# Nanobody design review: a PBP domain-containing protein

The target is a PBP domain-containing protein from a BD1-7 clade bacterium.

Target sequence: MQWIKVISLSLIVGLSMIPSAYANVVVVTHPDNKNMVDLVEIRRMFLGKTKTWDDGSKVQPADLDAGQPGRDTFLKQVVRKSESSLNSYWARMLFSSKGKPPRQFVSPMAMQEWLIKTPGAIGYVDQADLNPSVKVLLVLE

Starting nanobody: EVQLVESGGGLVQAGGSLRLSCVASGITSNLYSMAWYRQPPGNERDWVATILRDLTNYADSVKGRFTVSRDNAKNTLYLQMNSLEPEDTATYYCWDFEKKIWGQGTLVTVSS

Computed backbone of the complex, before any changes:
Amino acid sequence: MQWIKVISLSLIVGLSMIPSAYANVVVVTHPDNKNMVDLVEIRRMFLGKTKTWDDGSKVQPADLDAGQPGRDTFLKQVVRKSESSLNSYWARMLFSSKGKPPRQFVSPMAMQEWLIKTPGAIGYVDQADLNPSVKVLLVLE
Amino acid sequence: EVQLVESGGGLVQAGGSLRLSCVASGITSNLYSMAWYRQPPGNERDWVATILRDLTNYADSVKGRFTVSRDNAKNTLYLQMNSLEPEDTATYYCWDFEKKIWGQGTLVTVSS
Repeated sequence: MQWIKVISLSLIVGLSMIPSAYANVVVVTHPDNKNMVDLVEIRRMFLGKTKTWDDGSKVQPADLDAGQPGRDTFLKQVVRKSESSLNSYWARMLFSSKGKPPRQFVSPMAMQEWLIKTPGAIGYVDQADLNPSVKVLLVLE
Repeated sequence: EVQLVESGGGLVQAGGSLRLSCVASGITSNLYSMAWYRQPPGNERDWVATILRDLTNYADSVKGRFTVSRDNAKNTLYLQMNSLEPEDTATYYCWDFEKKIWGQGTLVTVSS
């Protein structure tokens, strides 16, 4: 009986479970937000330099914890700061009482659950994590 | 030069169906990152649906009634609209996230 050969075939089947890296990062907002914005204005919102939408409502930026999918891409393409530079930026802003960093979320799911309850919210997620109820403002990359 | 051209709009009675098309001219690539918007008479442009490759999401007001799809062979984006209501009356636009262009619009009128 070829029992050893059956075990070997089982080990081979387990090697192809890595999903494709085809996802983009998307900038997302509340589904009723009618504003259109570009990369420059989104950057200003995430650096605390723009605090209102064109309709006068409050911008409420949302961020992901370090290590979450999509964060590195967002920092590189939108904020244009490394993790350390961004930490230094917000340390200076907090010390001078000129602003506070975006609210941080432990997961894309937690961010988007808050976002659909918050009319002025803006956030970002890896496309693979996109909630079916959020509006996409921009597709990165 | 790249253009998006919507078609398939018209007058339909409540409860009816329409299928809108958005055809891209001058584009050799796919329509992977697209959205449908609509502008009711006298109102702002509202988001309807988004398609990102195979992912779709919809505004609450159209969920279960509208379906966005794409035919890559025809370079065409579709919006299937079922169970139409008078509140669906609007000019419908397609939007390309990558090219950052709007279509010209197609008018849908739903009579009661």

Every structure and outcome here is a computational prediction, untested by experiment.

## T50L + R53T + L55S

In the binder's CDR2, T50 rests against target V136 and L55 against target Q127, while R53 has no consistent partner. The variant comes out far behind the starting design in the prediction. It cannot be placed reliably on the target, and no single change can be blamed.

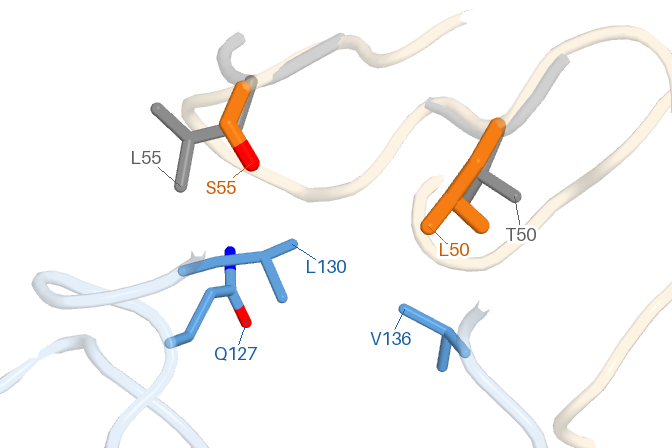
T50L and L55S overlaid on the parent's pose near target Q127, L130 and V136, with old side chains gray, new ones orange and target residues blue. Throughout, dashed lines are the polar contacts of just the one model drawn; the text goes by what most predictions agree on, which may be fewer bonds.

## L52Y + L55I

Both CDR2 leucines touch target Q127, and L52 also makes a backbone hydrogen bond to it. Changing the pair is predicted to be very damaging. No dependable binding mode emerges, so any fault in the tyrosine's fit remains a guess.

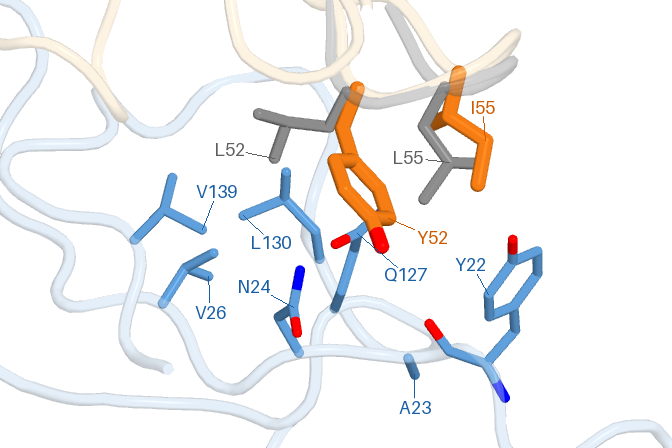
L52Y and L55I on the parent's pose, near target N24, V26, Q127 and L130.

## T50V + L52Y

The same tyrosine now accompanies a valine that removes the hydroxyl of binder T50, beside target V136. This variant also falls far behind in the prediction, with its position unresolved. The shared L52Y is a suspect, though it is not isolated.

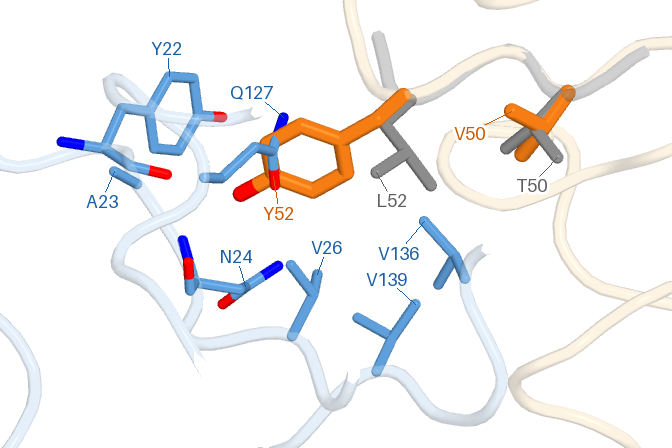
T50V and L52Y on the parent's pose, near target V26, Q127, V136 and V139.

## L52T

Binder L52, the partner of target Q127, becomes smaller and more polar. The predicted damage is large, and the complex is no longer well defined. Threonine retains the backbone groups, so the leucine side chain itself probably matters.

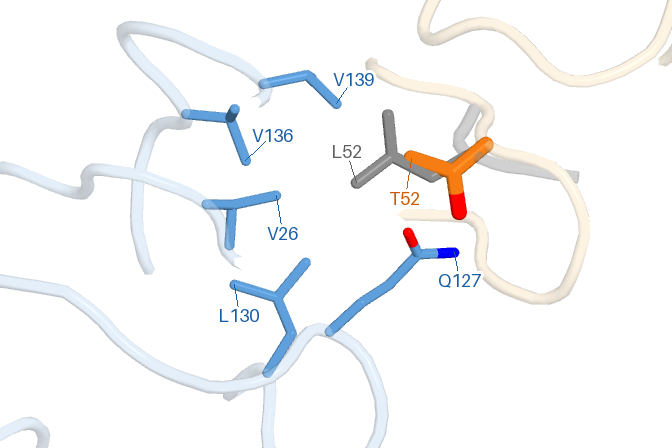
L52T on the parent's pose, among target V26, Q127, L130, V136 and V139.

## R53F + Y58V + W95V

Binder Y58 in CDR2 grazes target P132, while R53 and CDR3's W95 make no lasting contact. The prediction puts this variant far behind, without a reliable placement. Those sparse contacts do not explain the loss; removing two aromatics may disturb the nanobody's own packing.

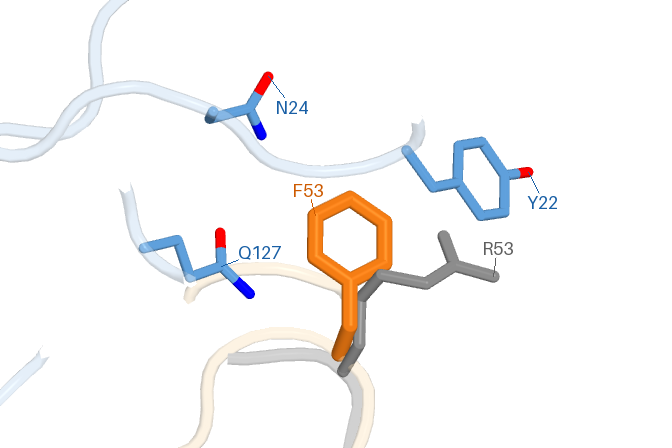
R53F on the parent's pose, beside target Y22, N24 and Q127.

## Y32N + N57S

Y32 in CDR1 has no regular target partner. N57 in CDR2 lies against target L130 and P132 and hydrogen-bonds to the backbone of target V134. The variant comes out far ahead in the prediction and becomes the parent.

S57 keeps the V134 bond and the P132 contact. Binder Y58 gains a backbone-to-backbone hydrogen bond with target P132, and binder L55 reaches target A128, although L52 loses its hydrogen bond. The shorter serine plausibly lets CDR2 settle closer, but Y32N may share the credit.

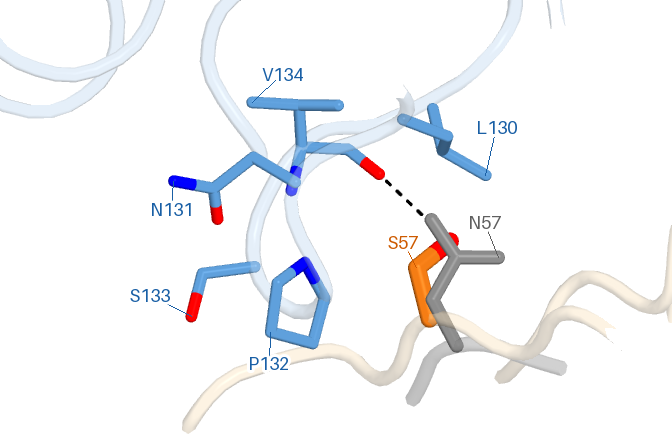
N57S beside the target loop from L130 to V134.

## S33I + Y58R

S33 in CDR1 brushes target V139, and binder Y58 holds the backbone bond to target P132. Together these changes are predicted to be highly damaging. The contacts do not show why: I33 meets V139 more fully, R58 keeps the bond, and binder L52 adds target V26.

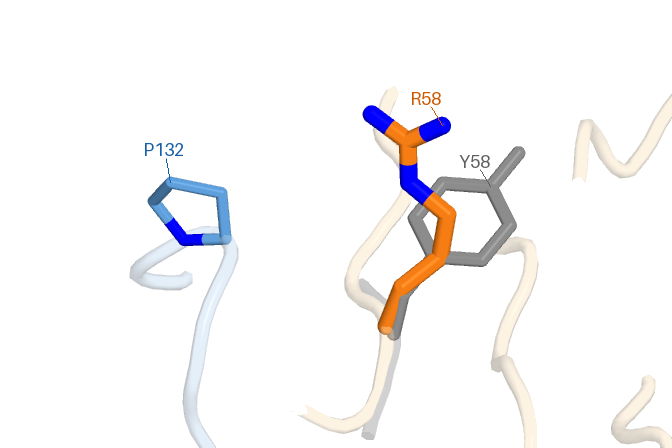
Y58R next to target P132.

## F97Y

This change adds a hydroxyl to the CDR3 ring lying against target V136 and V139. It is predicted to be tolerated, without advantage, and the parent keeps F97. The tyrosine preserves both contacts, adds target L137 and hydrogen-bonds to the V136 backbone. That bond may only repay the cost of taking the hydroxyl out of water.

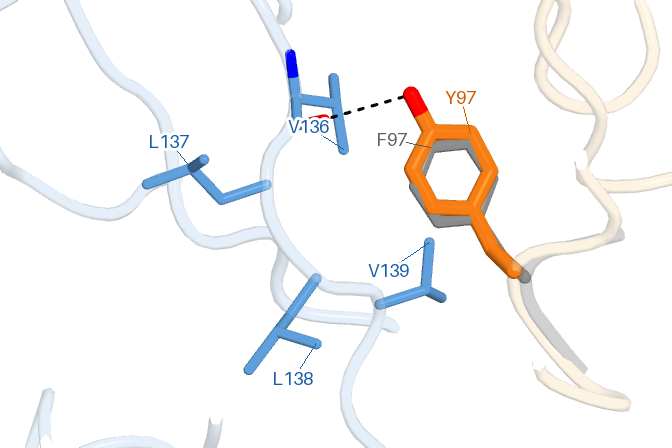
F97Y along target V136, L137, L138 and V139.

## L55M + S57K + F97M

Binder L55 touches target A128, S57 engages target P132 and V134, and F97 covers target V136 and V139. The variant lands far behind in the prediction and finds no convincing position. A long lysine may not fit the serine's space, though either methionine could contribute.

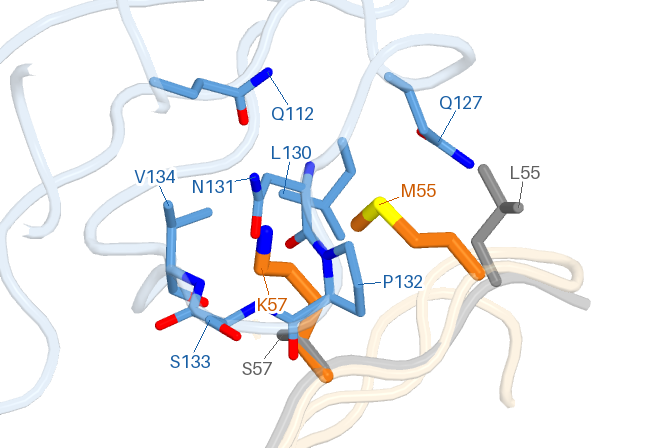
S57K and L55M on the parent's pose, near target Q127, L130, P132 and V134.

## E98K

This change reverses the charge of a CDR3 residue with no stable target contact. It is predicted to be advantageous and is carried forward. K98 only skims target N24, which hardly explains the gain; a more favorable charge balance is one possibility.

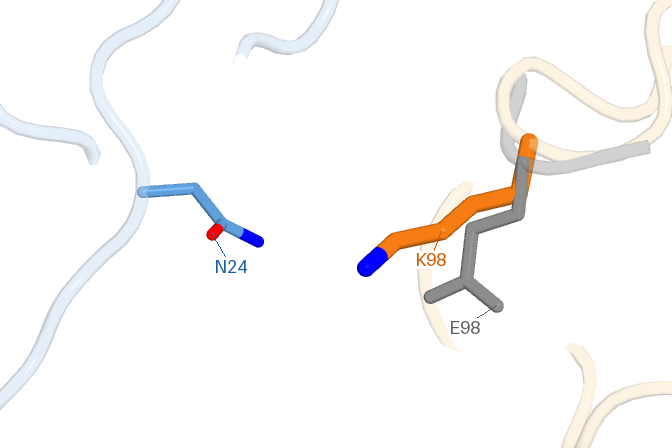
E98K near target N24.

## L52H + L55M

In this parent, both CDR2 leucines contact target Q127, and L55 also meets target A128. The pair comes out behind in the prediction. H52 adds target V26 and V139, while M55 trades A128 for target L130. A polar ring may suit those valines poorly despite touching them, but its effect cannot be separated from the methionine's.

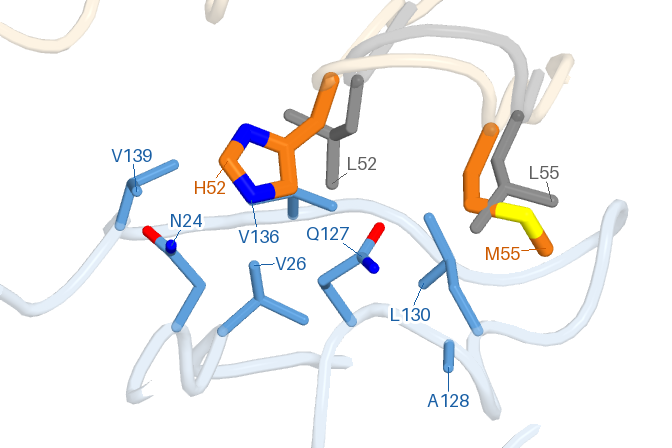
L52H and L55M among target V26, Q127, A128, L130 and V139.

## L55I + T56F + Y58W

Binder L55 sits against target Q127 and A128, while T56 lightly touches target P132 and Y58 bonds to its backbone. The prediction places this CDR2 variant ahead, making it the parent.

I55 now contacts target A128 and L130, and binder S57 also reaches L130. F56 stays peripheral, and W58 preserves the backbone bond. Better nonpolar packing around L130 is a reasonable explanation, although the gain belongs to the three changes together.

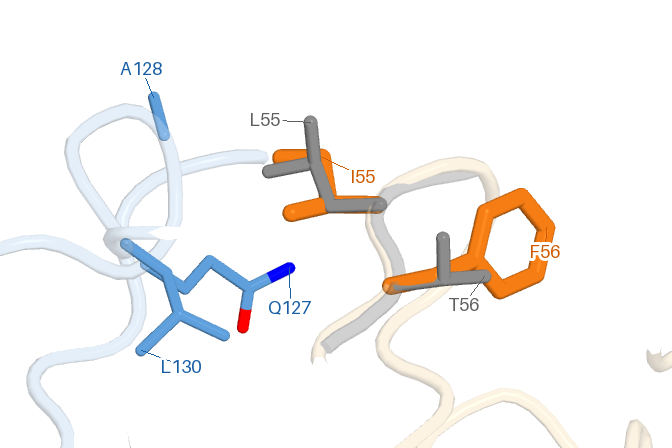
L55I and T56F with target Q127, A128 and L130.

## R53Y + W58H

Binder R53 now grazes target Y22 and Q127, and W58 supplies the backbone bond to target P132. Heavy damage is predicted. Y53 leans more fully on its neighbors, but H58 loses the bond, and binder E44, W47 and T50 part from target K34, V134 and V136, respectively. Packing at the edge seems to come at the expense of the central interface.

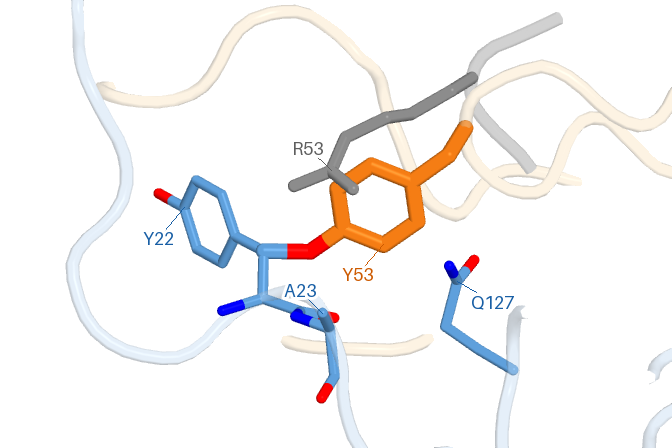
R53Y near target Y22, A23 and Q127, with the parent overlaid on the new pose.

## I55Q + S57I

Binder I55 covers target A128 and L130; S57 nestles against target L130 and P132 and bonds to the V134 backbone. This variant trails far behind in the prediction. Isoleucine has no hydroxyl for that bond, and the hydrogen bonds from binder W58 to P132 and binder K63 to target S133 also vanish. Q55 retains only L130. Disrupted hydrogen bonding along the target loop is the likely cost.

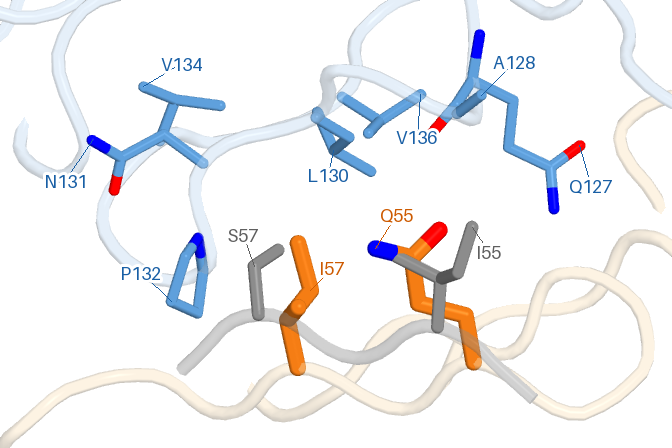
I55Q and S57I near target A128, L130, P132 and V134.

## S33Y

A large ring replaces the CDR1 serine that just reaches target V139. The variant comes out level in the prediction and is not kept. Y33 lies against target N24 and V139 and hydrogen-bonds to N24 and target Q127, perhaps merely replacing bonds to water.

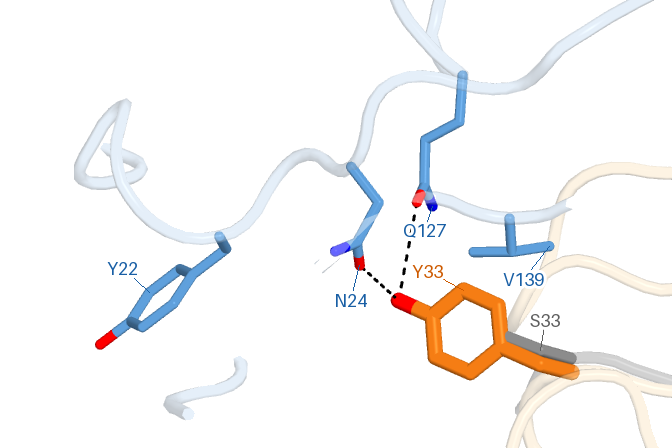
S33Y among target Y22, N24, Q127 and V139.

## S57M

Binder S57, hydrogen-bonded to the backbone of target V134, now changes alone. The result is predicted to be severely damaging. Methionine touches target L130, P132, V134 and V136 but loses the bond, and framework Y37, E44 and W47 each give up a contact. This supports a need for a small, polar side chain here.

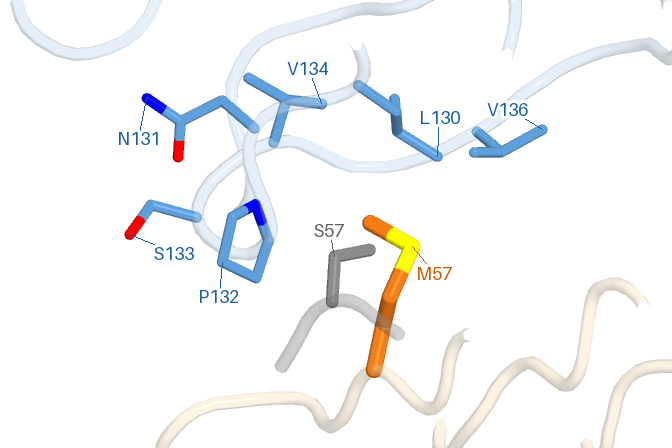
S57M beside target L130, P132, V134 and V136.

## T50I + L52A + I55F

In CDR2, T50 meets target V136, L52 meets target Q127, and I55 meets target A128 and L130. The combination finishes far behind in the prediction, with no trustworthy arrangement on the target. Losing the leucine may be enough, as L52T suggests, but the two larger replacements could also interfere.

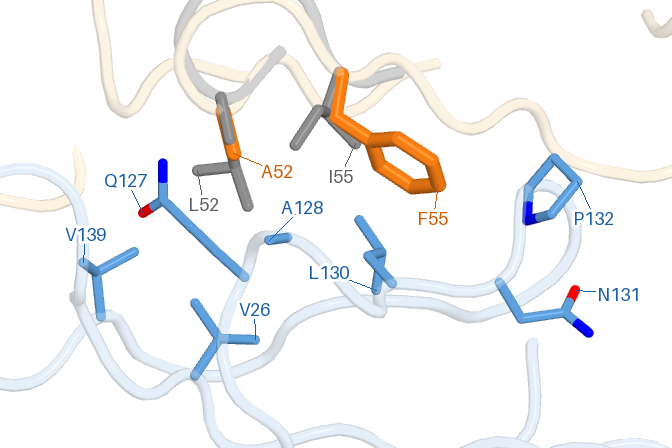
L52A and I55F on the parent's pose, near target V26, Q127, A128 and L130.

## R53F

Binder R53 makes only glancing contact with target Y22 and Q127. Phenylalanine is predicted to be tolerated, and the parent stays unchanged. F53 brushes target N24 and Q127, while binder I55 shifts from target A128 to Q127. The earlier loss with R53F + Y58V + W95V may therefore stem from the valines, although the parent differs.

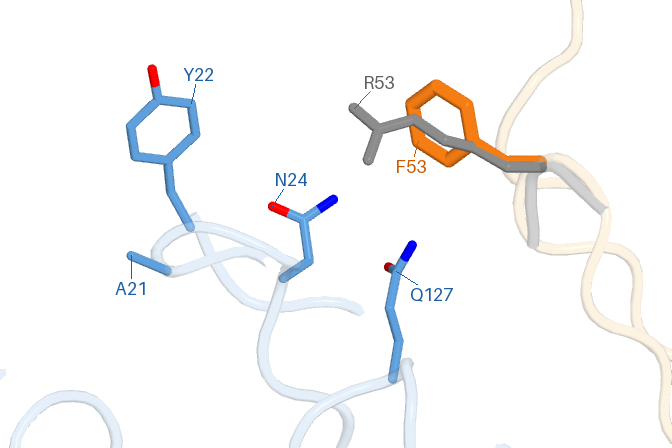
R53F beside target A21, Y22, N24 and Q127.

## Y32N + L55I + T56F + N57S + Y58W + E98K

The best design carries these changes. It comes out far ahead of the start in the prediction, with a confidently modelled interface.

Final nanobody: EVQLVESGGGLVQAGGSLRLSCVASGITSNLNSMAWYRQPPGNERDWVATILRDIFSWADSVKGRFTVSRDNAKNTLYLQMNSLEPEDTATYYCWDFKKKIWGQGTLVTVSS

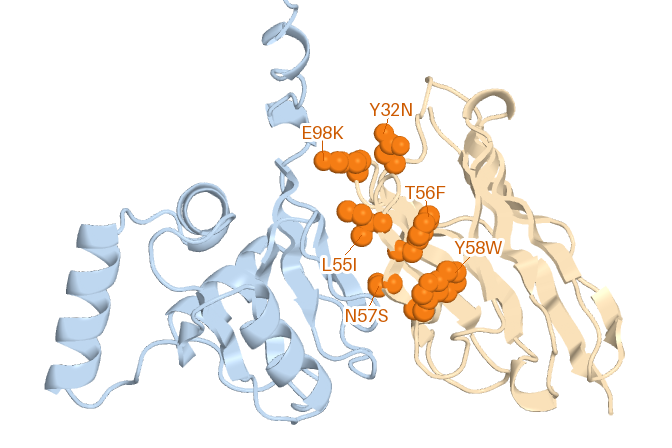
The final complex, with the target pale blue, the binder pale orange and side chains that differ from the start as orange spheres.

## What this target wants

The predictions favor a CDR2 fitted closely to the target loop from Q127 to V134. Binder position 57 does best with a small hydrogen-bonding side chain: serine reaches the target's V134 backbone, while neighboring W58 pairs backbone to backbone with target P132. Leucine at binder position 52 and isoleucine at 55 supply aliphatic packing, and every variant replacing L52 or T50 falls behind, though T50 never changes alone.

At binder position 97, either phenylalanine or tyrosine suits the nonpolar target strand from V136 to V139, and lysine is favored over glutamate at 98. The unchanged framework also contributes: Y37 and W47 meet target K135, E44 touches target K34, D46 forms a salt bridge with it, and K63 hydrogen-bonds to target S133.

The predictions argue against long or nonpolar side chains at binder position 57, and against trading the loop's hydrogen bonds for extra packing. Added contacts at binder positions 33, 53 and 97 come with no predicted gain.